# Nanobody changes against a DUF4240 domain-containing protein

The nanobody covered a largely acidic surface of helices and loops on a DUF4240 domain-containing protein from Capnocytophaga sputigena. Verdicts on binding rest on how well modelled interfaces scored, so structures and outcomes alike were computed, not measured. Numbering is sequential along each chain, with no antibody scheme applied.

Target: MNNTDKEQWFWNIIANAKEDRELLRTILMEFSKDNIVTFQEIFVDLAAELQCDPFTNYIEESEDGVEDVSHWVVSKGRTYYEKILKHPELIPYSIKGNDSDSDTILYGIADEVCLDKYNDVTGIY

Starting nanobody: QVQLVESGGGLVQAGGSLRLSCAASGFKEKVYVYAWYRQAPGKEREWVAAILLSSDTTKYADSVKGRFTISRDNAKNTVYLQMNSLKPEDTAVYYCYVLYGRVYWGQGTQVTVSA

Modelled complex:
């Protein structure tokens, strides 16, 4: 797959997960190790786009906060992610620190599945 | 609020043992994974051991298998890493990791193994 095809594939997986960690886990359990790693690579690359200027100007001053917000935005899907890219000032200042807001962050599920199926982590942060 | 506090790091001679603890608080929902990672100076952070709560199984990186044991005490919300037969190569900052609503990392605890 080329990079455009890989991004479409990634966003389709995010959309099918419907912001549900258990559903994403079920989807990824069908994947090869290489595909789980590729999924995590794209996730981290997309989040990294939000971890620098101008986006960090609008996020609380902490490395953990920047990571949490970026992972949350990717988890919301392509339409919202692209809206934030076009309008950086709309990025959330912080993810409200309660359990219900964190329920939609999909970042760690690839490592959980990789550990379960392959006794290894993706190695992608 | 979720909080992770590691303890038990220190200086030990090769062949010795240490037990790391990670006290976890603030969890209301199902934890999916407890794990330990480590990072040596100038190296990438690497996974060491995990408990998968969905399957109630433990997993270990090949470099520590047979020497390290991950365990938990649900009554105390504490995860342990028993490290035996320590080698200088085990020198690193050890981080507690929890997958709950999202991923949480501890602050790290230093382990130094002298020859």

## Round 1: V103H

Binder V103, in CDR3, rested against target Y107. The thing to know about V103H is that it was predicted to strengthen the interaction, and it was kept.

The pose shifted. Histidine hydrogen-bonded to target Y107 and D111 and reached Y125, which also gained a hydrogen bond from binder framework Y37. A polar ring probably suited these tyrosines because it could both lie against them and form hydrogen bonds.

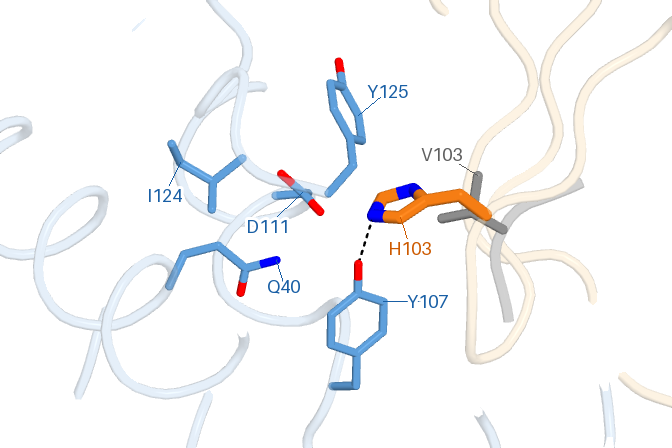
V103H, with the old binder laid onto the new pose, shows the old side chain in gray, the new in orange, and target Y107, D111 and Y125 in blue. Each close-up shows one of several predicted models, with close polar atoms joined by dashes; the text follows the consensus of the predictions, so the two can differ.

## Round 2: S54D/K59S

In CDR2, binder S54 grazed target R25 and E112, while K59 lay against L115, D116 and N119 and hydrogen-bonded to the D116 backbone. The binder bearing S54D/K59S was predicted to stick far worse than the best design so far.

No reliable pose emerged. Adding an acid and removing a base plausibly both worked against binding an acidic surface.

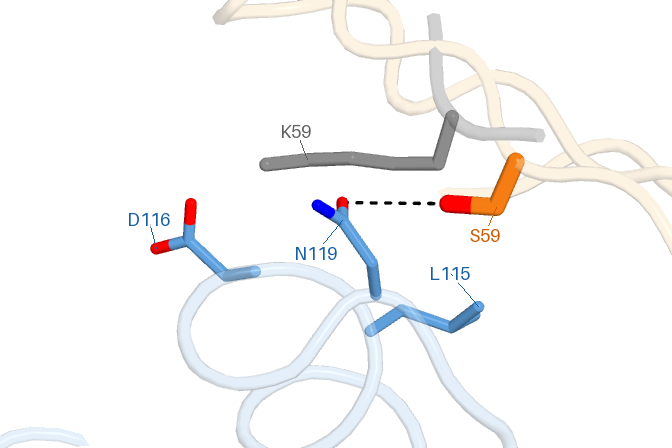
K59S is shown with target L115, D116 and N119.

## Round 3: S55K/R102I

Binder S55 in CDR2 skimmed target D116. Binder R102 in CDR3 formed salt bridges with target D64 and D68 and touched E67 and Y107. With S55K/R102I, the binder was expected to bind much less avidly.

Lysine paired with target D116, but isolecine met E67, D68 and H71 without offering a charge. Leaving that acidic cluster unpaired may have outweighed the new salt bridge.

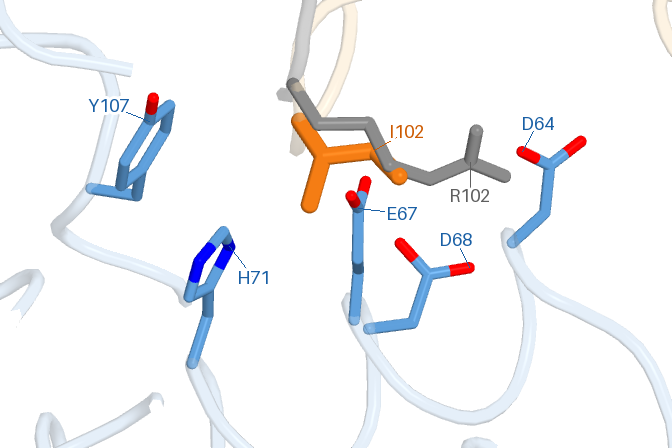
R102I is shown with target D64, E67, D68 and H71.

## Round 4: R102P/H103Y

Binder R102 engaged the acidic cluster, and H103 hydrogen-bonded to target Y107 and D111. For the R102P/H103Y variant, predicted affinity fell relative to the best design so far.

Proline touched target D68, S102 and I105. Tyrosine stayed against target Y107 but hydrogen-bonded to E67 instead. Either the missing charge or the rearranged hydrogen bonds could have been responsible.

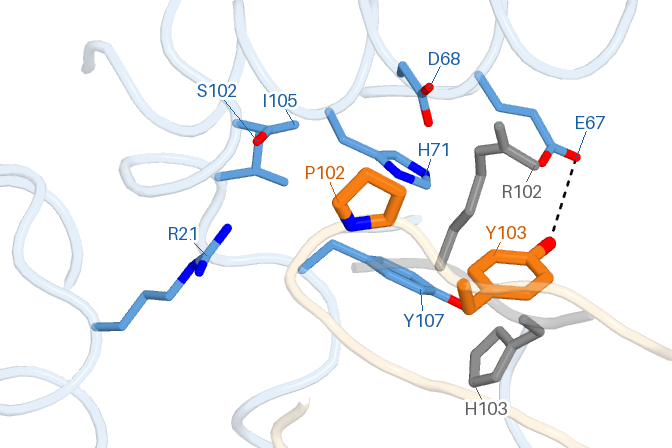
R102P/H103Y is shown with target E67, D68, I105 and Y107.

## Round 5: K30N

Binder K30, in CDR1, had no consistent contact with the target. The prediction for K30N was a probable large impairment.

Asparagine only brushed target R21 and D103, and binder Y37 lost its hold on target Y125. The local contacts did not explain so large a drop, though lysine may have supplied long-range attraction or supported the loop's shape.

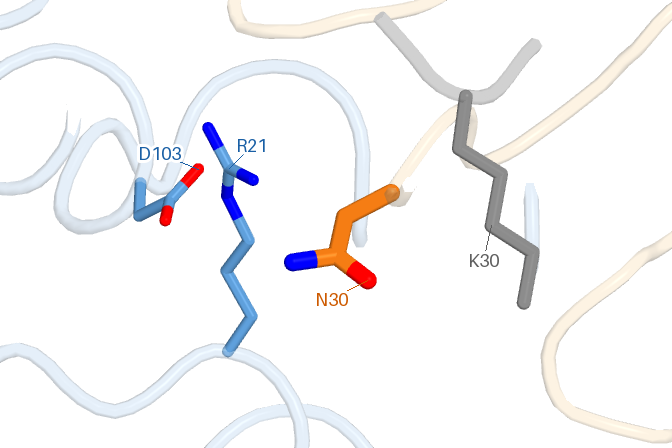
K30N is shown with target R21 and D103.

## Round 6: Y32Q/R102A

Binder Y32 in CDR1 lay against target R21 and E112, hydrogen-bonding to R21, while binder R102 bridged to target D64 and D68. In the models, Y32Q/R102A weakened the interaction.

Both replacements made only glancing contact. Giving up an aromatic face and a long charged side chain together probably left both sites underfilled.

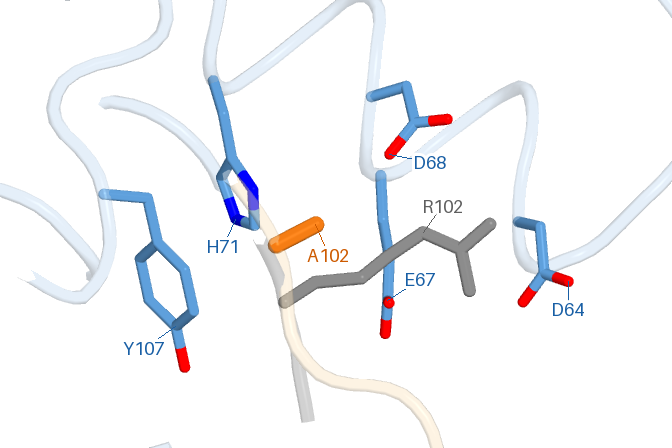
R102A is shown with target D64, E67, D68 and Y107.

## Round 7: S54R/G101H

Binder S54 was only just in reach of target R25 and E112, as was CDR3's G101 of target H71, I105 and Y107. The binder bearing S54R/G101H was predicted to stick far better than the best design so far, and both changes were carried forward.

Arginine formed salt bridges with target E22 and E112, despite lying near the like-charged R25. Histidine hydrogen-bonded to target D68 and settled against S102 and I105. Longer side chains apparently reached partners that the small ones had missed, though this round could not divide the credit.

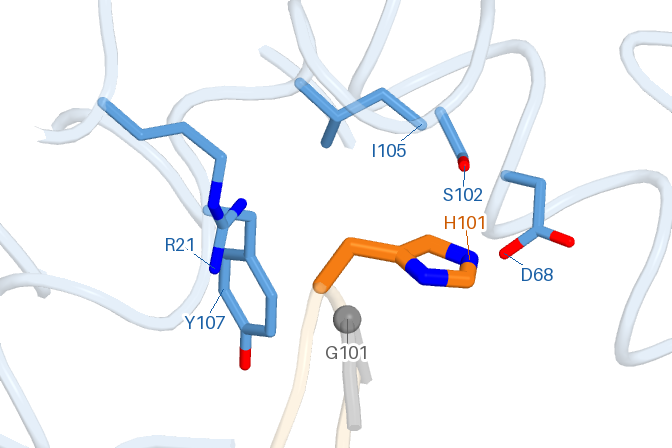
G101H is shown with target D68, S102 and I105.

## Round 8: Y32W/Y100S

Binder Y32 now touched target I109 and E112. Binder Y100, in CDR3, hydrogen-bonded to target D103 and, through its backbone, to R21. With Y32W/Y100S, the models suggested more avid binding, and both changes were kept.

Tryptophan lay against target R21 and E112, while serine gave up the tyrosine's hydrogen bonds. The broader ring may have better covered these long charged side chains, but the contacts did not clearly explain the gain.

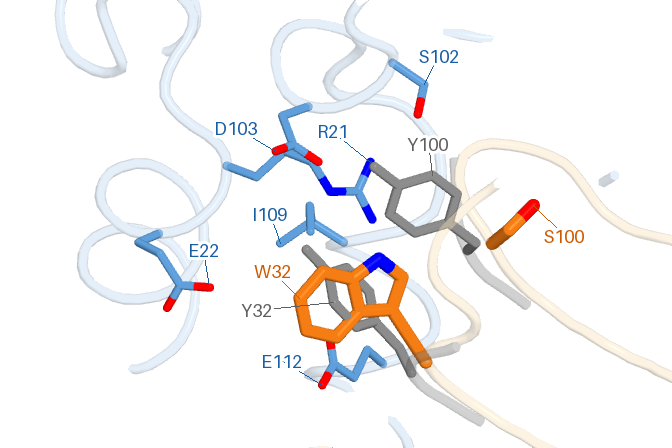
Y32W/Y100S is shown with target R21, D103, I109 and E112.

## Round 9: R102Q/H103D

Binder R102 now formed salt bridges with target D64, E67 and D68, and binder H103 sat against target Y107 and Y125. For R102Q/H103D, computed affinity fell steeply relative to the best design so far.

Glutamine hydrogen-bonded to target D68 but could not replace the charge. Aspartate kept a hydrogen bond to target Y107 while sitting near D111, so repulsion probably added to the loss.

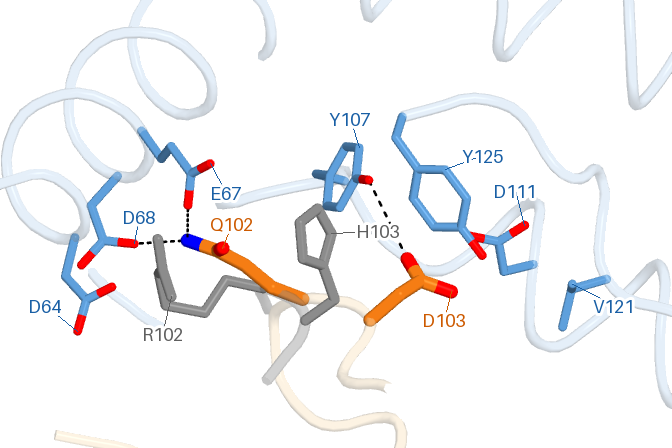
R102Q/H103D is shown with target D64, E67, D68, Y107 and D111.

## Round 10: W32R/R102Y

Binder W32 covered target R21 and E112, and binder R102 held the acidic cluster. W32R/R102Y was modelled as a probable severe impairment.

The new arginine paired with target E22 and E112 but came close to R21. Tyrosine touched target D68, I95 and I105, and binder H101 lost its hydrogen bond to D68. Salt bridges in one place apparently did not compensate for those lost in another.

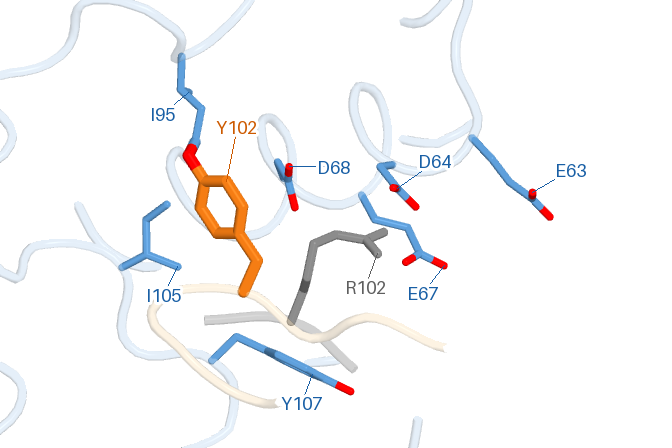
R102Y is shown with target D64, E67, D68, I95 and I105.

## Round 11: H101R/R102S

Binder H101 hydrogen-bonded to target D68, alongside the salt bridges of binder R102. The predicted effect of H101R/R102S was a weaker interaction.

Arginine at 101 paired with target D68 and kept the contacts with S102 and I105, while serine hydrogen-bonded to E67. Moved one position along, the charge seemed to serve less of the cluster.

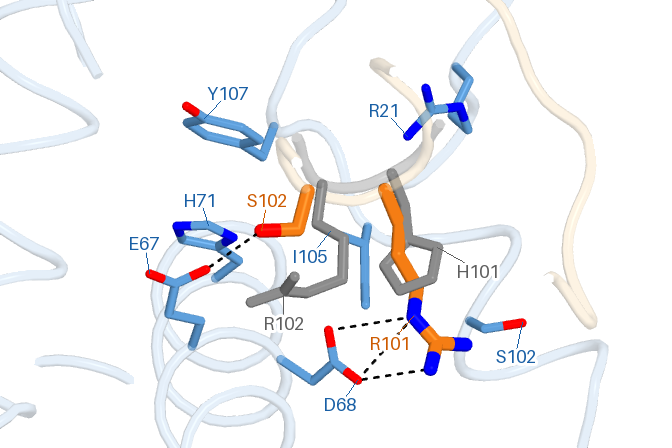
H101R/R102S is shown with target E67, D68, S102 and I105.

## Round 12: V33I/H101N

Binder V33 in CDR1 touched target E112 and L115, and binder H101 contacted target D68, S102 and I105. The binder bearing V33I/H101N was predicted to stick about as well as the best design so far, and was not adopted.

Isoleucine additionally reached target D111. Asparagine stayed against target I105, and its backbone hydrogen-bonded to H71. These gains may have offset lost contacts with target D68.

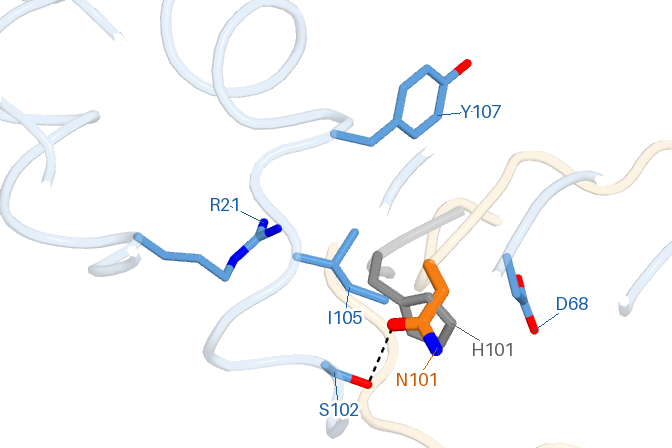
H101N is shown with target D68, S102 and I105.

## Round 13: L99Y/H103N

In CDR3, binder L99 rested on target G108, while H103 hydrogen-bonded to target Y107 and touched Y125. With L99Y/H103N, the binder was expected to bind much as before, so the earlier residues stayed.

Tyrosine hydrogen-bonded to target R21 and the backbone of Y107 and I109. Asparagine kept the bond to target Y107 but lost Y125. Gains at one position may have balanced losses at the other.

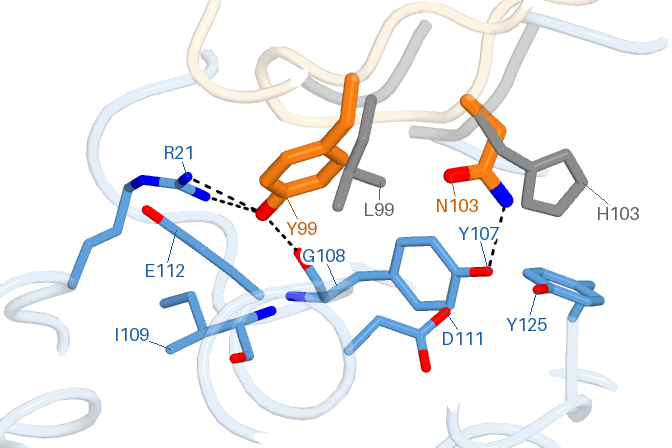
L99Y/H103N is shown with target R21, Y107, G108, I109 and Y125.

## Round 14: Y97R/S100V

Binder Y97, at the base of CDR3, grazed target D111 and Y125, and binder S100 skimmed target R21, Y107 and G108. For Y97R/S100V, predicted affinity stayed level, and neither change was kept.

Arginine found no salt bridge, and valine hydrogen-bonded to target R21 only through its backbone. Both side chains probably remained too peripheral to matter much.

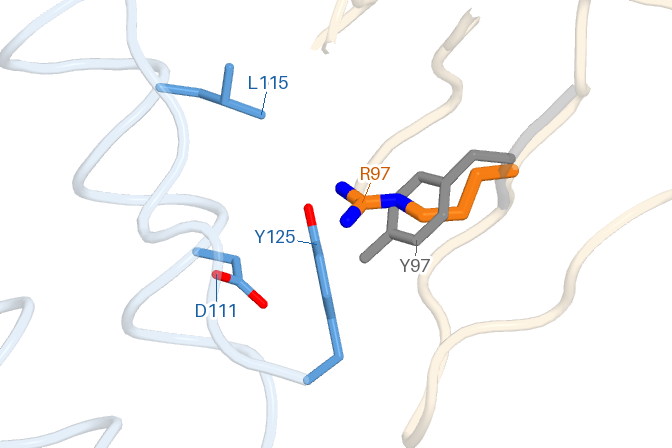
Y97R is shown with target D111, L115 and Y125.

## Round 15: L52S/R102P

Binder L52 in CDR2 lay against target L115 and D116, and binder R102 paired with the acidic cluster. The models marked L52S/R102P as a probable large impairment.

Serine hydrogen-bonded to target D116 but left L115. Proline touched target D64, E67 and D68 without salt bridges. The likely cost was losing hydrophobic contact and charge pairing together.

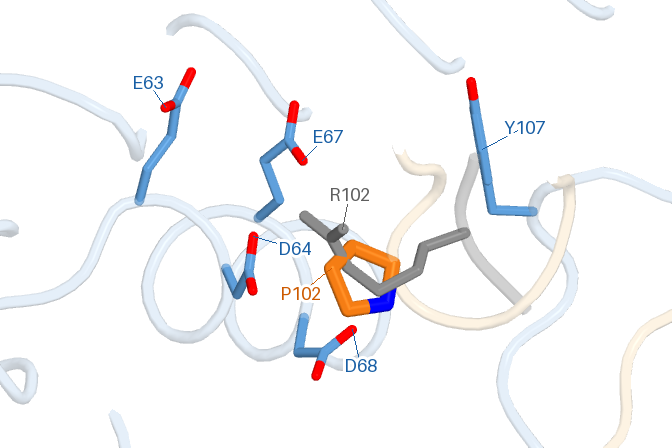
R102P is shown with target D64, E67 and D68.

## Round 16: A50V/S100E

Binder A50 in CDR2 touched target L115, while binder S100 made only slight contact. A50V/S100E was predicted to weaken the interaction.

Valine made no lasting contact, and binder V33 and Y37 lost target L115 and Y125, respectively. Glutamate bonded to target R21 only through its backbone. Extra bulk may have disturbed the fit around L115, or the added acid may have been unwelcome.

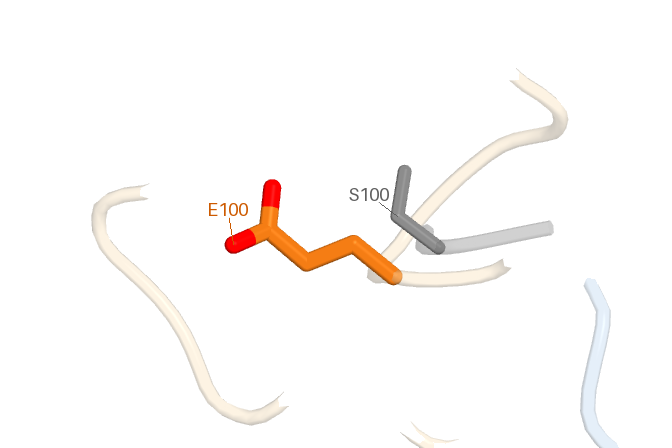
S100E is shown with no target residue close enough to be drawn.

## Round 17: L52T/R102M

Binder L52 contacted target L115 and D116, and binder R102 bridged to target D64, E67 and D68. The binder bearing L52T/R102M was computed to stick far worse than the best design so far.

Threonine retained target L115 and hydrogen-bonded to D116. Methionine reached the same acids as arginine but carried no charge, suggesting that length alone was insufficient there.

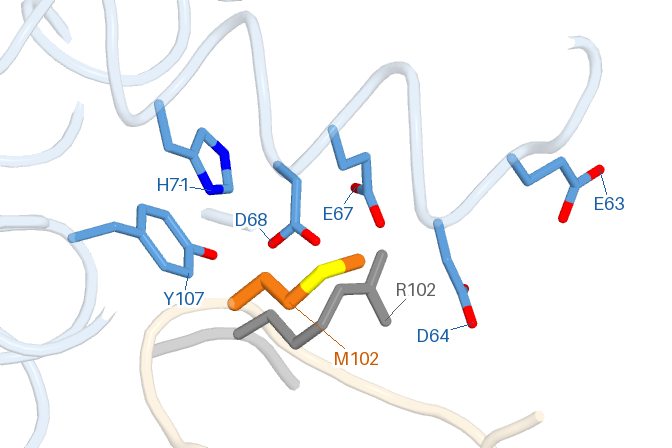
R102M is shown with target D64, E67 and D68.

## Round 18: H101G

Binder H101 hydrogen-bonded to target D68 and lay against S102 and I105. With H101G, the binder was expected to bind less avidly.

Glycine lost the bond and only brushed the nearby target loop. This isolated reversal showed that histidine contributed in the models, probably by filling the space and steadying CDR3.

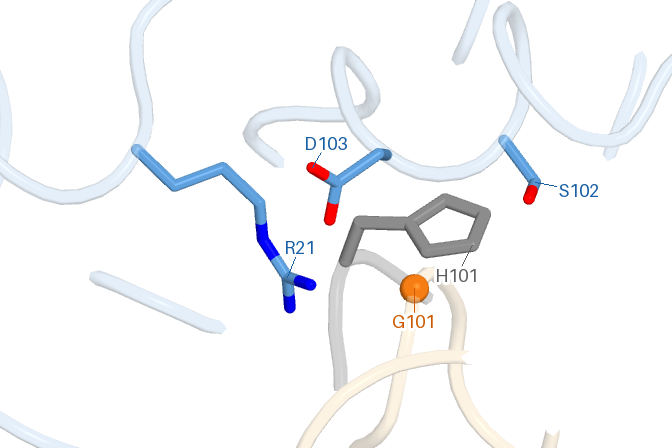
H101G is shown with target R21, S102 and D103, with the old binder laid onto the new pose.

## Round 19: R54Y/L99I

Binder R54 formed salt bridges with target E22 and E112 beside R25, and binder L99 touched target G108. For R54Y/L99I, predicted affinity stayed level, and the pair was not adopted.

Tyrosine lay against target R25 and E112 and hydrogen-bonded to D116, while isoleucine met Y107. Binder K30 and K59 gained salt bridges with target D103 and D116, respectively. Reach may therefore have mattered more than charge at position 54.

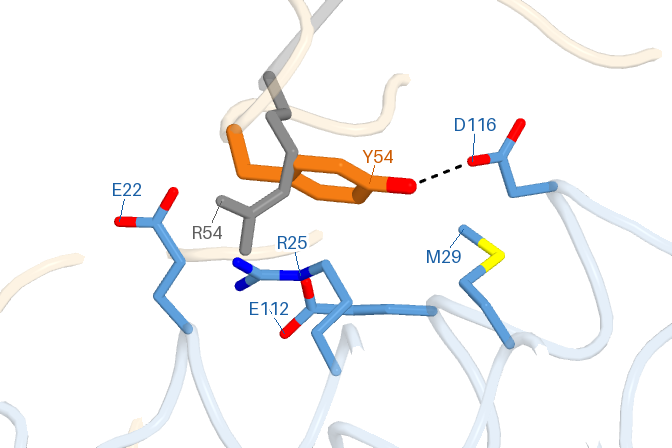
R54Y is shown with target E22, R25, E112 and D116.

## The best design

The best design came from round 8 and carried Y32W/S54R/Y100S/G101H/V103H. Its interface was confidently modelled, and it was predicted to bind far better than the starting nanobody.

Final sequence: QVQLVESGGGLVQAGGSLRLSCAASGFKEKVWVYAWYRQAPGKEREWVAAILLRSDTTKYADSVKGRFTISRDNAKNTVYLQMNSLKPEDTAVYYCYVLSHRHYWGQGTQVTVSA

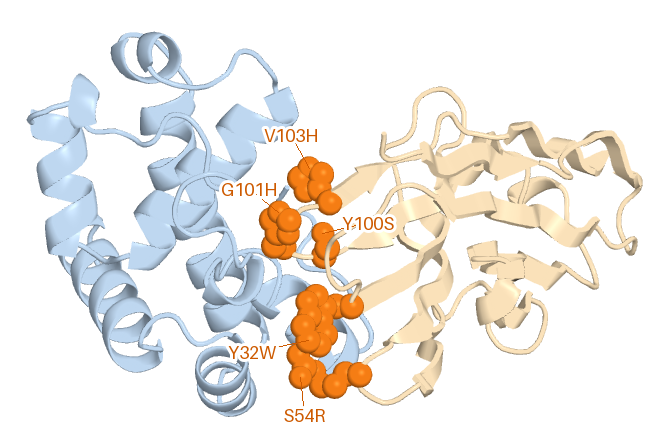
The whole final complex shows the target in pale blue, the binder in pale orange, and side chains that differ from the start as orange spheres.

## What this target wants from a binder

The predictions favored arginine at binder position 102, facing target D64, E67 and D68. Every variant replacing it fared worse, although each carried a second change. Beside it, they favored histidine over glycine at 101, against target D68 and I105, and histidine over valine at 103, against target Y107 and Y125. Asparagine was tolerated at either position in paired changes.

Near target E112, the models favored an aromatic residue at binder 32 and a long side chain, arginine or tyrosine, at 54. Binder V33, W47, A50 and L52 gave target L115 a hydrophobic surround, while binder Y37 and W105 met target Y125, and binder K59 and Y60 bonded to target D116 and N119.

The predictions argued against removing binder K30 and, on the evidence of paired changes, against losing K59, shrinking L52, enlarging A50 or adding acids at 54, 100 or 103. Extra salt bridges elsewhere did not rescue designs that had lost R102.